Researcher: The target is a Tsi6 domain-containing protein from Rheinheimera: MGTKRDMLDQQLLSAAFESINTHLKYEKGNLGLEIIRSQLQWLLDYARGNTLTGSKLKDIALGQLAMREVETLDMELAEKLYEIQSVVNEIK

The starting nanobody, numbered sequentially, is: QVQLQESGGGLVQAGGSLRLSCAKSGRTSGRLSFGWFRQAPGKEREFVAAISARRGRTNYADSVKGRFTILRDKGMNTAYLQMNSLEPEDTAVYYCAAHGYFSKEEEEYGFWGQGTQVTVSS

Backbone model:
């Protein structure tokens, strides 16, 4: 439990979360971006010890969503999401 | 476009060693995670090993842990698979794959090599 949570970089998660929120100010209603935000929020809660289990790790799809929704919009954010997804794939 | 080319395959006796190489050519805007998969005759392709793009974390299939080591050069253009203590069951075509992030699932990898044959005789 603690070992898995510790592999997630909270600063990287927070930076990605702030970036997605900025994009959503100008892309209101974009379902893909909303899902990314929701998954980042859950991962932040998980990394901080604020979830009961890690069962939703298997549902994280930031990599696929970043490819479809983010690369053409903000490649720097896409790269952050890819790094986060790599860690999720290791611990899930 | 990114292209991957495997090399280093061949025939080796059981207990022997081989090192596979995977050379990337073409340009990417970001670093790639590399993976190795293999397919024995009549079987589905299976995950062997992977190394993540930024932190270099490694993951191995249980069947190869302790015997195989995935490595990557500092330039991020070449991945290697060091295979020690080879067994006849390791006989397969070995494929290099690359993607923006690590995965054990072959369906997520966007770039693939053509494969290199490894044959382990008893």
């Amino acid at each position: 439990m603690g070992t898995k949570r510790d592999m997630l970089d909270q600063q990287l998660l927070s930076a990605a979360f702030e970036s997605i929120n900025t994009h959503l100010k100008y892309e209101k209603g974009n379902l893909g971006l909303e899902i990314i935000r929701s998954q980042l929020q859950w991962l932040l809660d998980y990394a901080r010890g604020n979830t009961l289990t890690g069962s939703k790790l298997k549902d994280i799809a930031l990599g696929q969503l970043a490819m479809r929704e983010v690369e053409t919009l903000d490649m720097e954010l896409a790269e952050k999401l890819y790094e986060i997804q790599s860690v999720v794939n290791e611990i899930k | 476009q990114v292209q991957l080319q495997e090399s280093g395959g061949g025939l080796v006796q059981a207990g022997g060693s081989l090192r596979l190489s995977c050379a990337k050519s073409g340009r990417t805007s970001g670093r790639l995670s590399f993976g190795w998969f293999r397919q024995a005759p009549g079987k589905e392709r299976e995950f062997v090993a992977a190394i993540s793009a930024r932190r270099g974390r490694t993951n191995y299939a249980d069947s190869v842990k302790g015997r195989f080591t995935i490595l990557r050069d500092k330039g991020m253009n070449t991945a290697y698979l060091q295979m020690n203590s080879l067994e006849p069951e390791d006989t397969a075509v070995y494929y290099c794959a690359a993607h923006g992030y690590f995965s054990k699932e072959e369906e997520e990898y966007g770039f693939w090599g053509q494969g290199t044959q490894v044959t382990v005789s008893s």

Modeller: Every structure and binding effect here is a prediction, not a measurement.

Researcher: Does S52Y/R57L hurt the nanobody's binding?

Modeller: Yes, it is predicted to. In the binder's CDR2, S52 has no stable contact, while R57 lies against target E90 and forms a salt bridge with it. Leucine cannot pair with that charge, which may matter, but the mutant has no reliable pose to inspect.

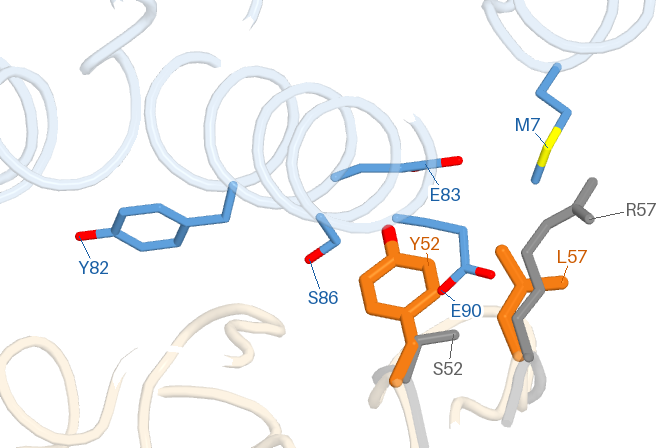
S52Y/R57L near target S86 and E90, with old side chains gray, new ones orange and target residues blue. These views use one predicted model apiece and draw its polar contacts as dashes; the text counts only contacts that most of the models share.

Researcher: I only want mutants that improve binding. Does R57Y/E108N qualify?

Modeller: It doesn't; predicted binding drops, and the placement is uncertain. This also removes the charge facing target E90, while binder E108, in CDR3, only grazes target Q64 to begin with.

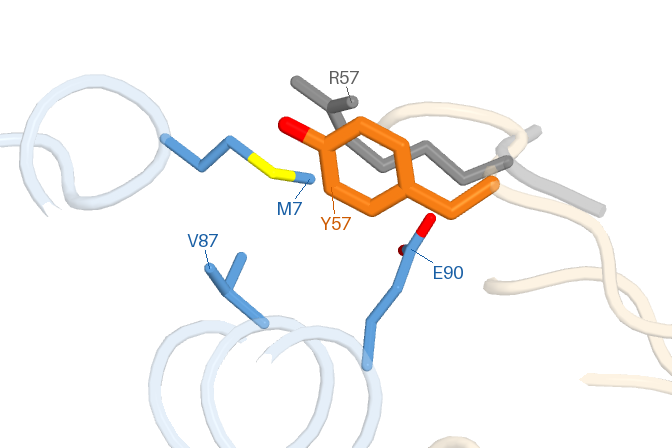
R57Y beside target M7, V87 and E90.

Researcher: Is N59Y/Y101H affinity-enhancing, affinity-reducing or neutral?

Modeller: Affinity-reducing in the prediction, with no dependable pose. Binder N59 rests on target E90, and Y101, in CDR3, covers target G63, M67, Y82 and Q85. A smaller, more polar histidine may cover that patch poorly.

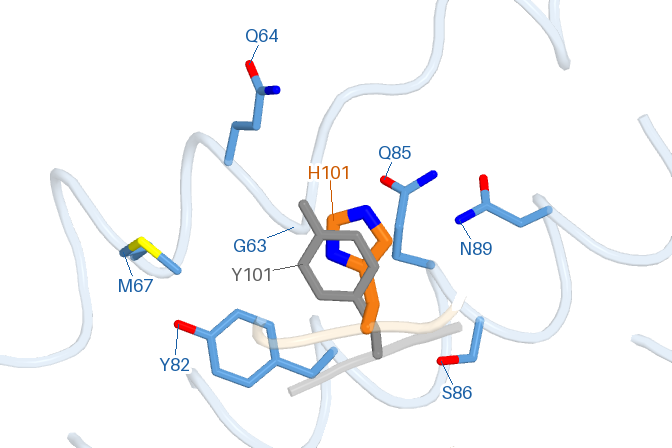
Y101H among target G63, M67, Y82 and Q85.

Researcher: Is S29V/N59R a downgrade from the baseline?

Modeller: Yes, a predicted downgrade. Binder S29, in CDR1, just brushes target M75. Arginine at 59 might seem suited to target E90, but no convincing complex emerges, and the contacts don't explain why.

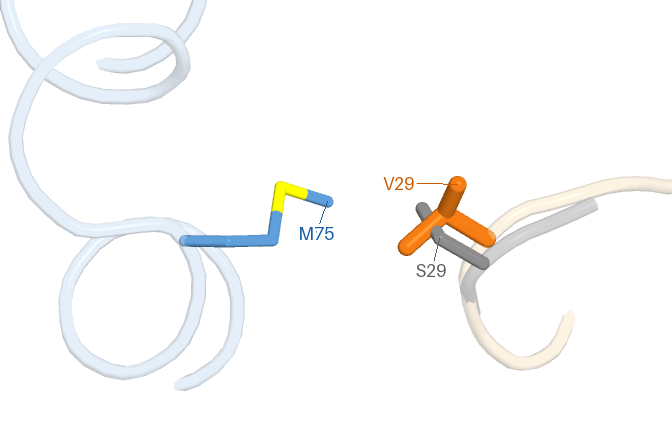
S29V near target M75, laid onto the earlier design's pose.

Researcher: What does F102I/S103L do to affinity?

Modeller: It lowers predicted affinity and leaves the pose unresolved. Binder F102 lies against target S86, N89 and E90, with backbone hydrogen bonds to S86 and N89, whereas S103 hardly reaches N89. Branched isoleucine may substitute poorly for the flat ring.

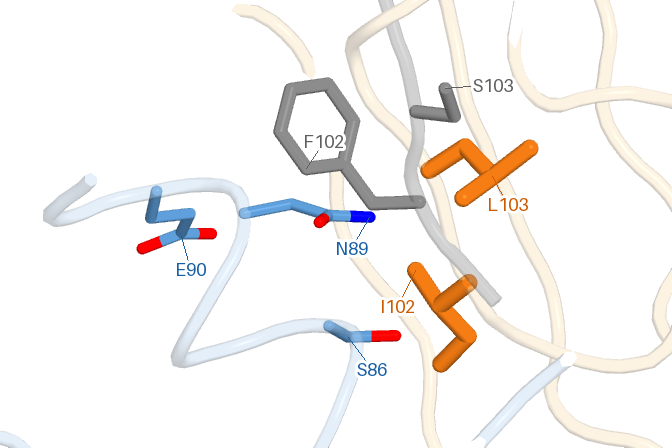
F102I/S103L beside target S86, N89 and E90.

Researcher: How does Y101W/E108K fare against the baseline?

Modeller: It is predicted to fare worse, without a trustworthy pose. Tryptophan may be too bulky for the tyrosine's site by target G63 and Y82, though the charge reversal near target Q64 could also be responsible.

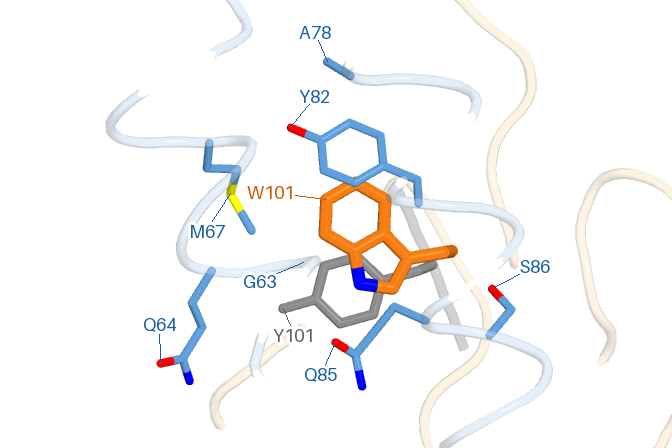
Y101W near target G63, M67 and Y82, laid onto the earlier design's pose.

Researcher: Does R57Y/K104G weaken binding?

Modeller: Yes, in the model, which cannot place it reliably. Binder K104 has no lasting target contact, so suspicion falls on losing R57's salt bridge to target E90, although glycine could also loosen CDR3.

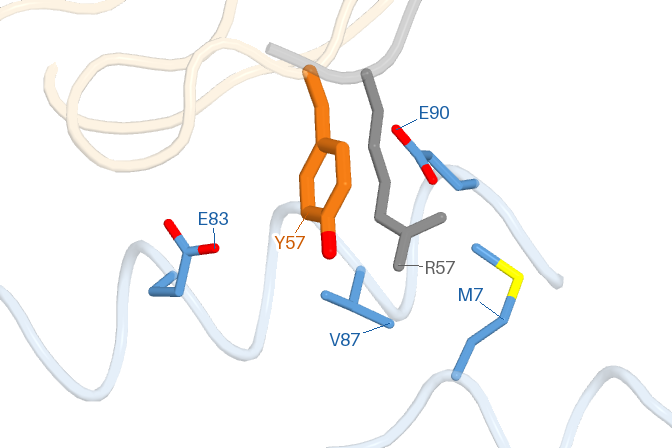
R57Y near target E83, V87 and E90.

Researcher: Does R54L/Y101K qualify as an improvement?

Modeller: It doesn't; computed binding falls, with no clear pose. Leucine cannot keep binder R54's salt bridge to target E79, and lysine replaces the ring covering target M67 and Y82. Either could be costly.

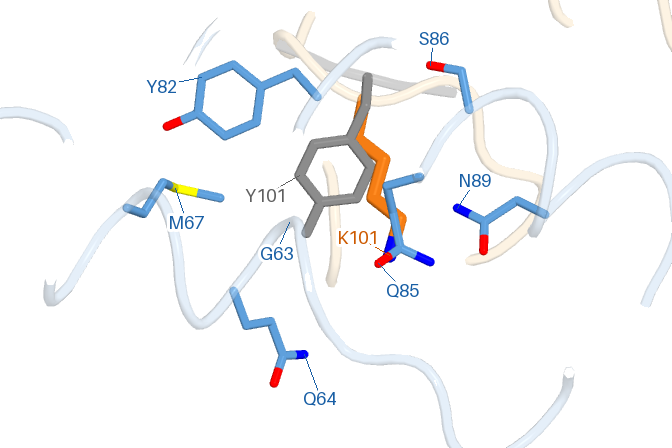
Y101K near target M67, Y82 and Q85, laid onto the earlier design's pose.

Researcher: How would you classify R57Y alone?

Modeller: As affinity-reducing, by prediction. This mutation suffices to lose a credible pose, suggesting that tyrosine is a poor replacement for arginine against target E90. The starting design remains the baseline.

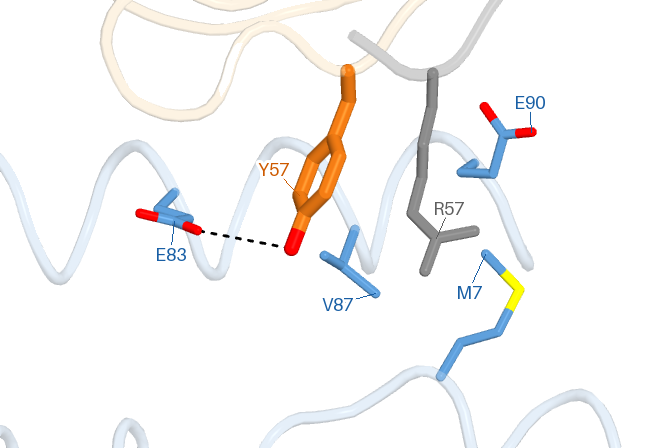
R57Y with target M7, E83, V87 and E90.

Researcher: Should I consider H99I a downgrade?

Modeller: No, it is a large predicted upgrade and becomes the baseline. Both side chains at this CDR3 position rest on target M67, but hydrophobic isoleucine probably suits methionine better. Binder Y101 also gains a hydrogen bond to target Q64, while binder R55 loses its salt bridge to target D9.

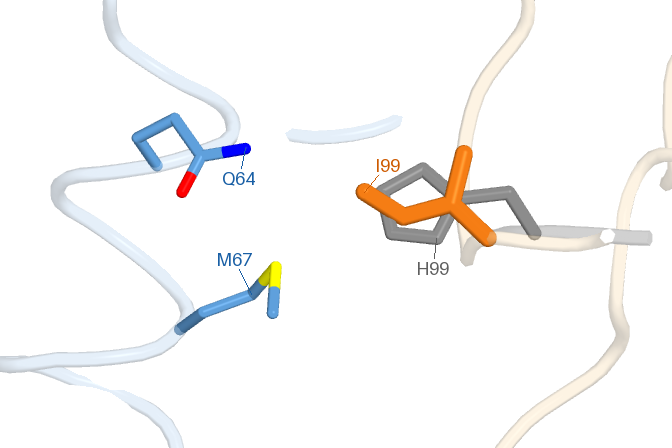
H99I beside target Q64 and M67.

Researcher: What does S29K/G100P do to affinity?

Modeller: It raises predicted affinity, and both mutations join the baseline. Binder position 29 leans on target M75 before and after. G100 scarcely reaches target Y82, whereas proline nestles against both M67 and Y82 and may stiffen CDR3. That is a plausible source of the gain, but neither mutation is isolated.

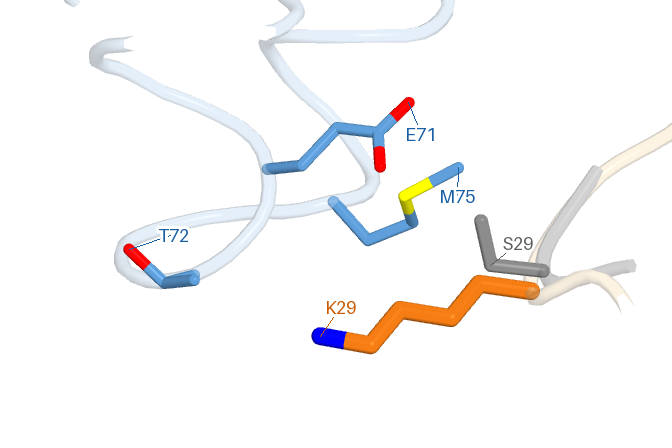
S29K near target E71, T72 and M75.

Researcher: How does R57Y/F102R compare with that baseline?

Modeller: It is predicted to fare far worse. Tyrosine at 57 loses steady contact with the target. Binder R102 keeps the backbone hydrogen bonds and forms its own salt bridge to target E90, but the ring's packing on target S86, N89 and E90 is gone. Supplying the charge from here apparently doesn't compensate.

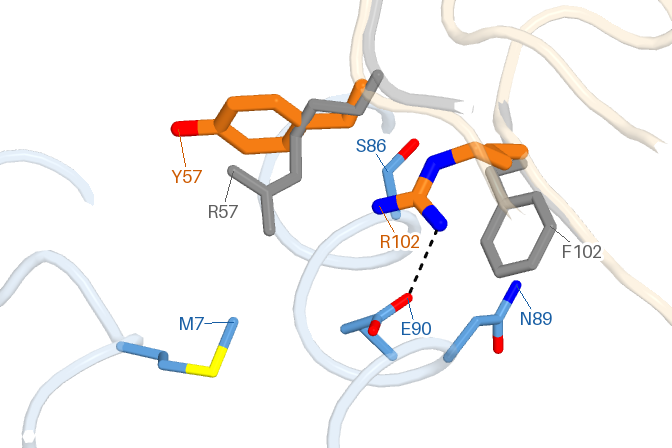
R57Y/F102R around target S86, N89 and E90.

Researcher: Does K29S/I99T hurt binding?

Modeller: Yes, predicted binding suffers. Binder position 29 trades packing on target M75 for a hydrogen bond to target E71. The smaller, polar T99 loses hold of target M67, although binder Y101 now touches it, and binder E108 loses a backbone hydrogen bond to target Q64. The losses in hydrophobic contact plausibly outweigh the gains.

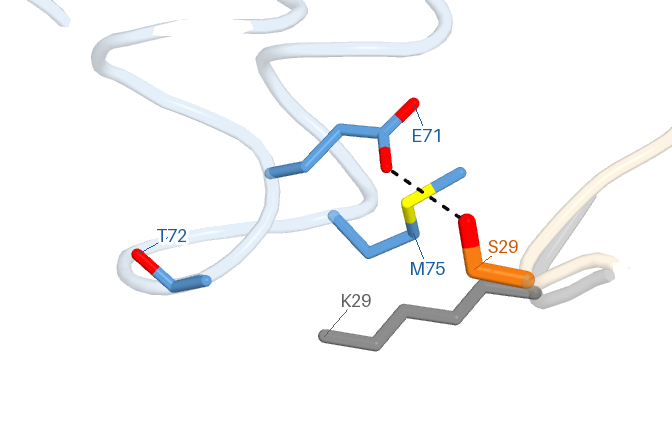
K29S beside target E71, T72 and M75.

Researcher: Does R57H qualify as a gain?

Modeller: It doesn't; predicted binding is about flat, so arginine stays. Histidine replaces the salt bridge with a hydrogen bond and packing against target E90, and binder R54 gains packing on target E79. The salt bridge seems dispensable here if the replacement still engages E90.

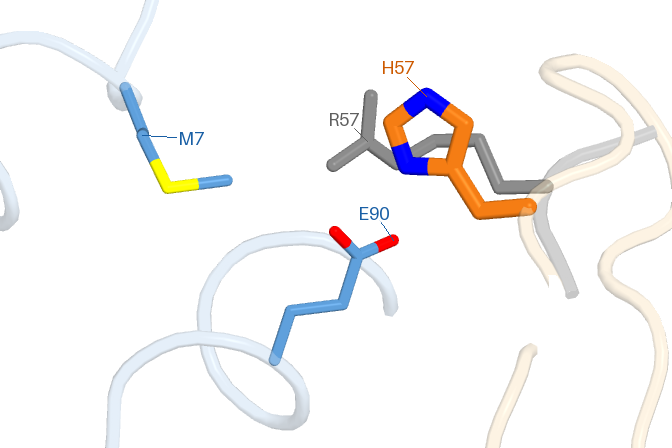
R57H near target M7 and E90.

Researcher: How do you classify S52Y/R54Y?

Modeller: As affinity-enhancing in the model, and it becomes the baseline. Where serine had no steady contact, binder Y52 lies on target S86 and E90 and hydrogen-bonds to E90. Binder Y54 exchanges the salt bridge to target E79 for a hydrogen bond and packing. Tyrosine can both cover a glutamate's stem and bond to its tip, which may explain the pair's gain. The earlier S52Y setback may therefore reflect R57L or the different baseline.

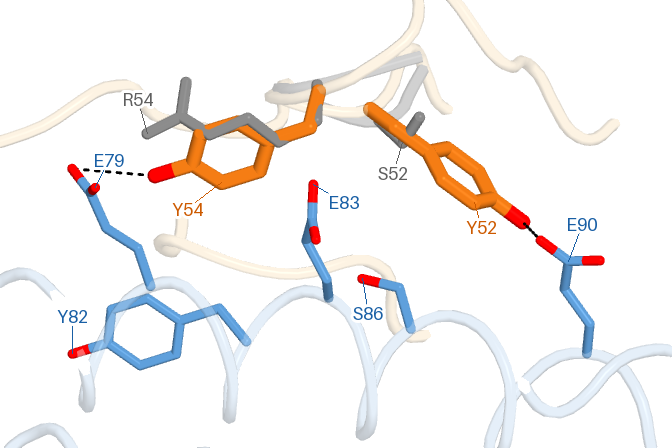
S52Y/R54Y near target E79, S86 and E90.

Researcher: Is F102N a step down?

Modeller: Yes, a predicted step down. Asparagine keeps the backbone hydrogen bonds and rests on target S86, but no longer covers N89 or E90. Binder Y52 also loses its contacts, suggesting that the phenylalanine supports it. New contacts from binder Y54 to target Y82 and S86, and binder R55 to target E90, don't make up the difference.

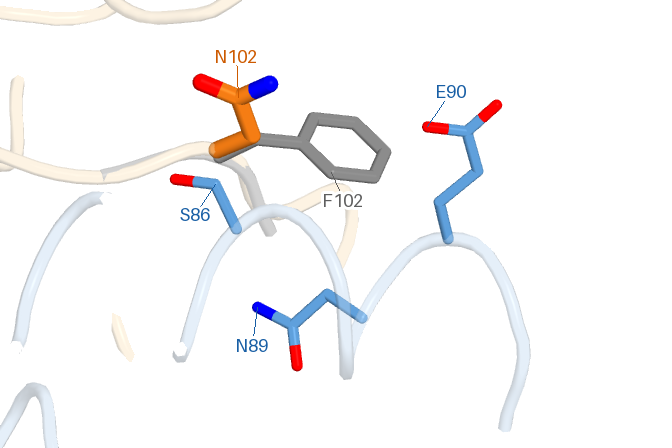
F102N beside target S86, N89 and E90.

Researcher: What does Y54V/I99Y do to affinity?

Modeller: It lowers computed affinity. Short, nonpolar V54 gives up target E79 and only skims E83, although binder R31 picks up E79 through a salt bridge and a backbone hydrogen bond. Binder Y99 still rests on target M67, joined by Y101, but binder Y52's packing on target E90 and E108's bond to target Q64 disappear. Either mutation could be responsible.

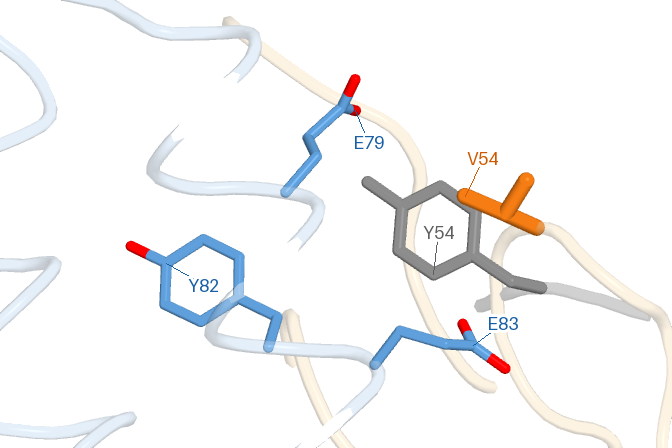
Y54V near target E79, Y82 and E83.

Researcher: How does Y54N/Y101E fare?

Modeller: Far worse in the prediction, with no reliable pose. The binder loses the ring against target E79 and the one covering target G63, Y82 and Q85 while bonding to Q64. Adding glutamate near an already acidic surface may compound the loss.

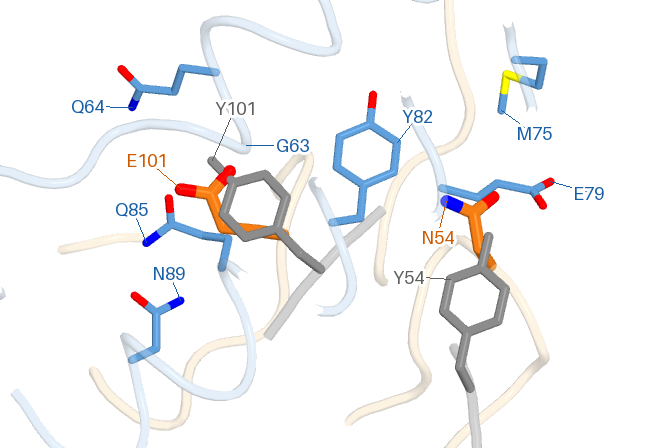
Y54N/Y101E near target Q64, E79, Y82 and Q85.

Researcher: Which design is best overall?

Modeller: The one carrying S29K/S52Y/R54Y/H99I/G100P, predicted to bind far better than the start, with a confidently modelled interface: QVQLQESGGGLVQAGGSLRLSCAKSGRTKGRLSFGWFRQAPGKEREFVAAIYAYRGRTNYADSVKGRFTILRDKGMNTAYLQMNSLEPEDTAVYYCAAIPYFSKEEEEYGFWGQGTQVTVSS

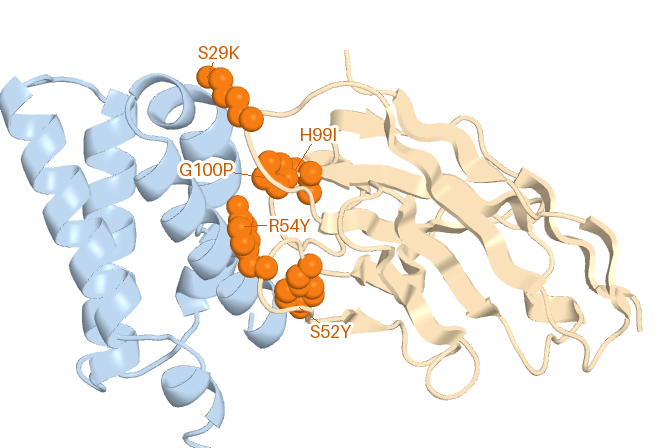
The final complex, with the target pale blue, the binder pale orange and side chains that differ from the start as orange spheres.

Researcher: What does this target want from a binder?

Modeller: The predictions favor a CDR3 that covers its helices closely. Binder I99, the clearest single gain, and P100 supply compact hydrophobic side chains around target M67 and Y82. Y101 covers target G63, Y82 and Q85 and bonds to Q64, as does E108 through a backbone hydrogen bond. F102 adds a ring against target S86, N89 and E90, alongside backbone hydrogen bonds. In CDR1, K29 rests on target M75.

For the target's acidic residues, they favor CDR2 side chains that donate hydrogen bonds or carry positive charge: Y54 for E79, R55 for E83, and Y52 with arginine or histidine at 57 for E90.

They disfavor tyrosine at binder position 57 and replacing F102. Less certainly, since these mutations come in pairs, they argue against replacing Y101, shortening the side chain at 54, or putting threonine or tyrosine at 99.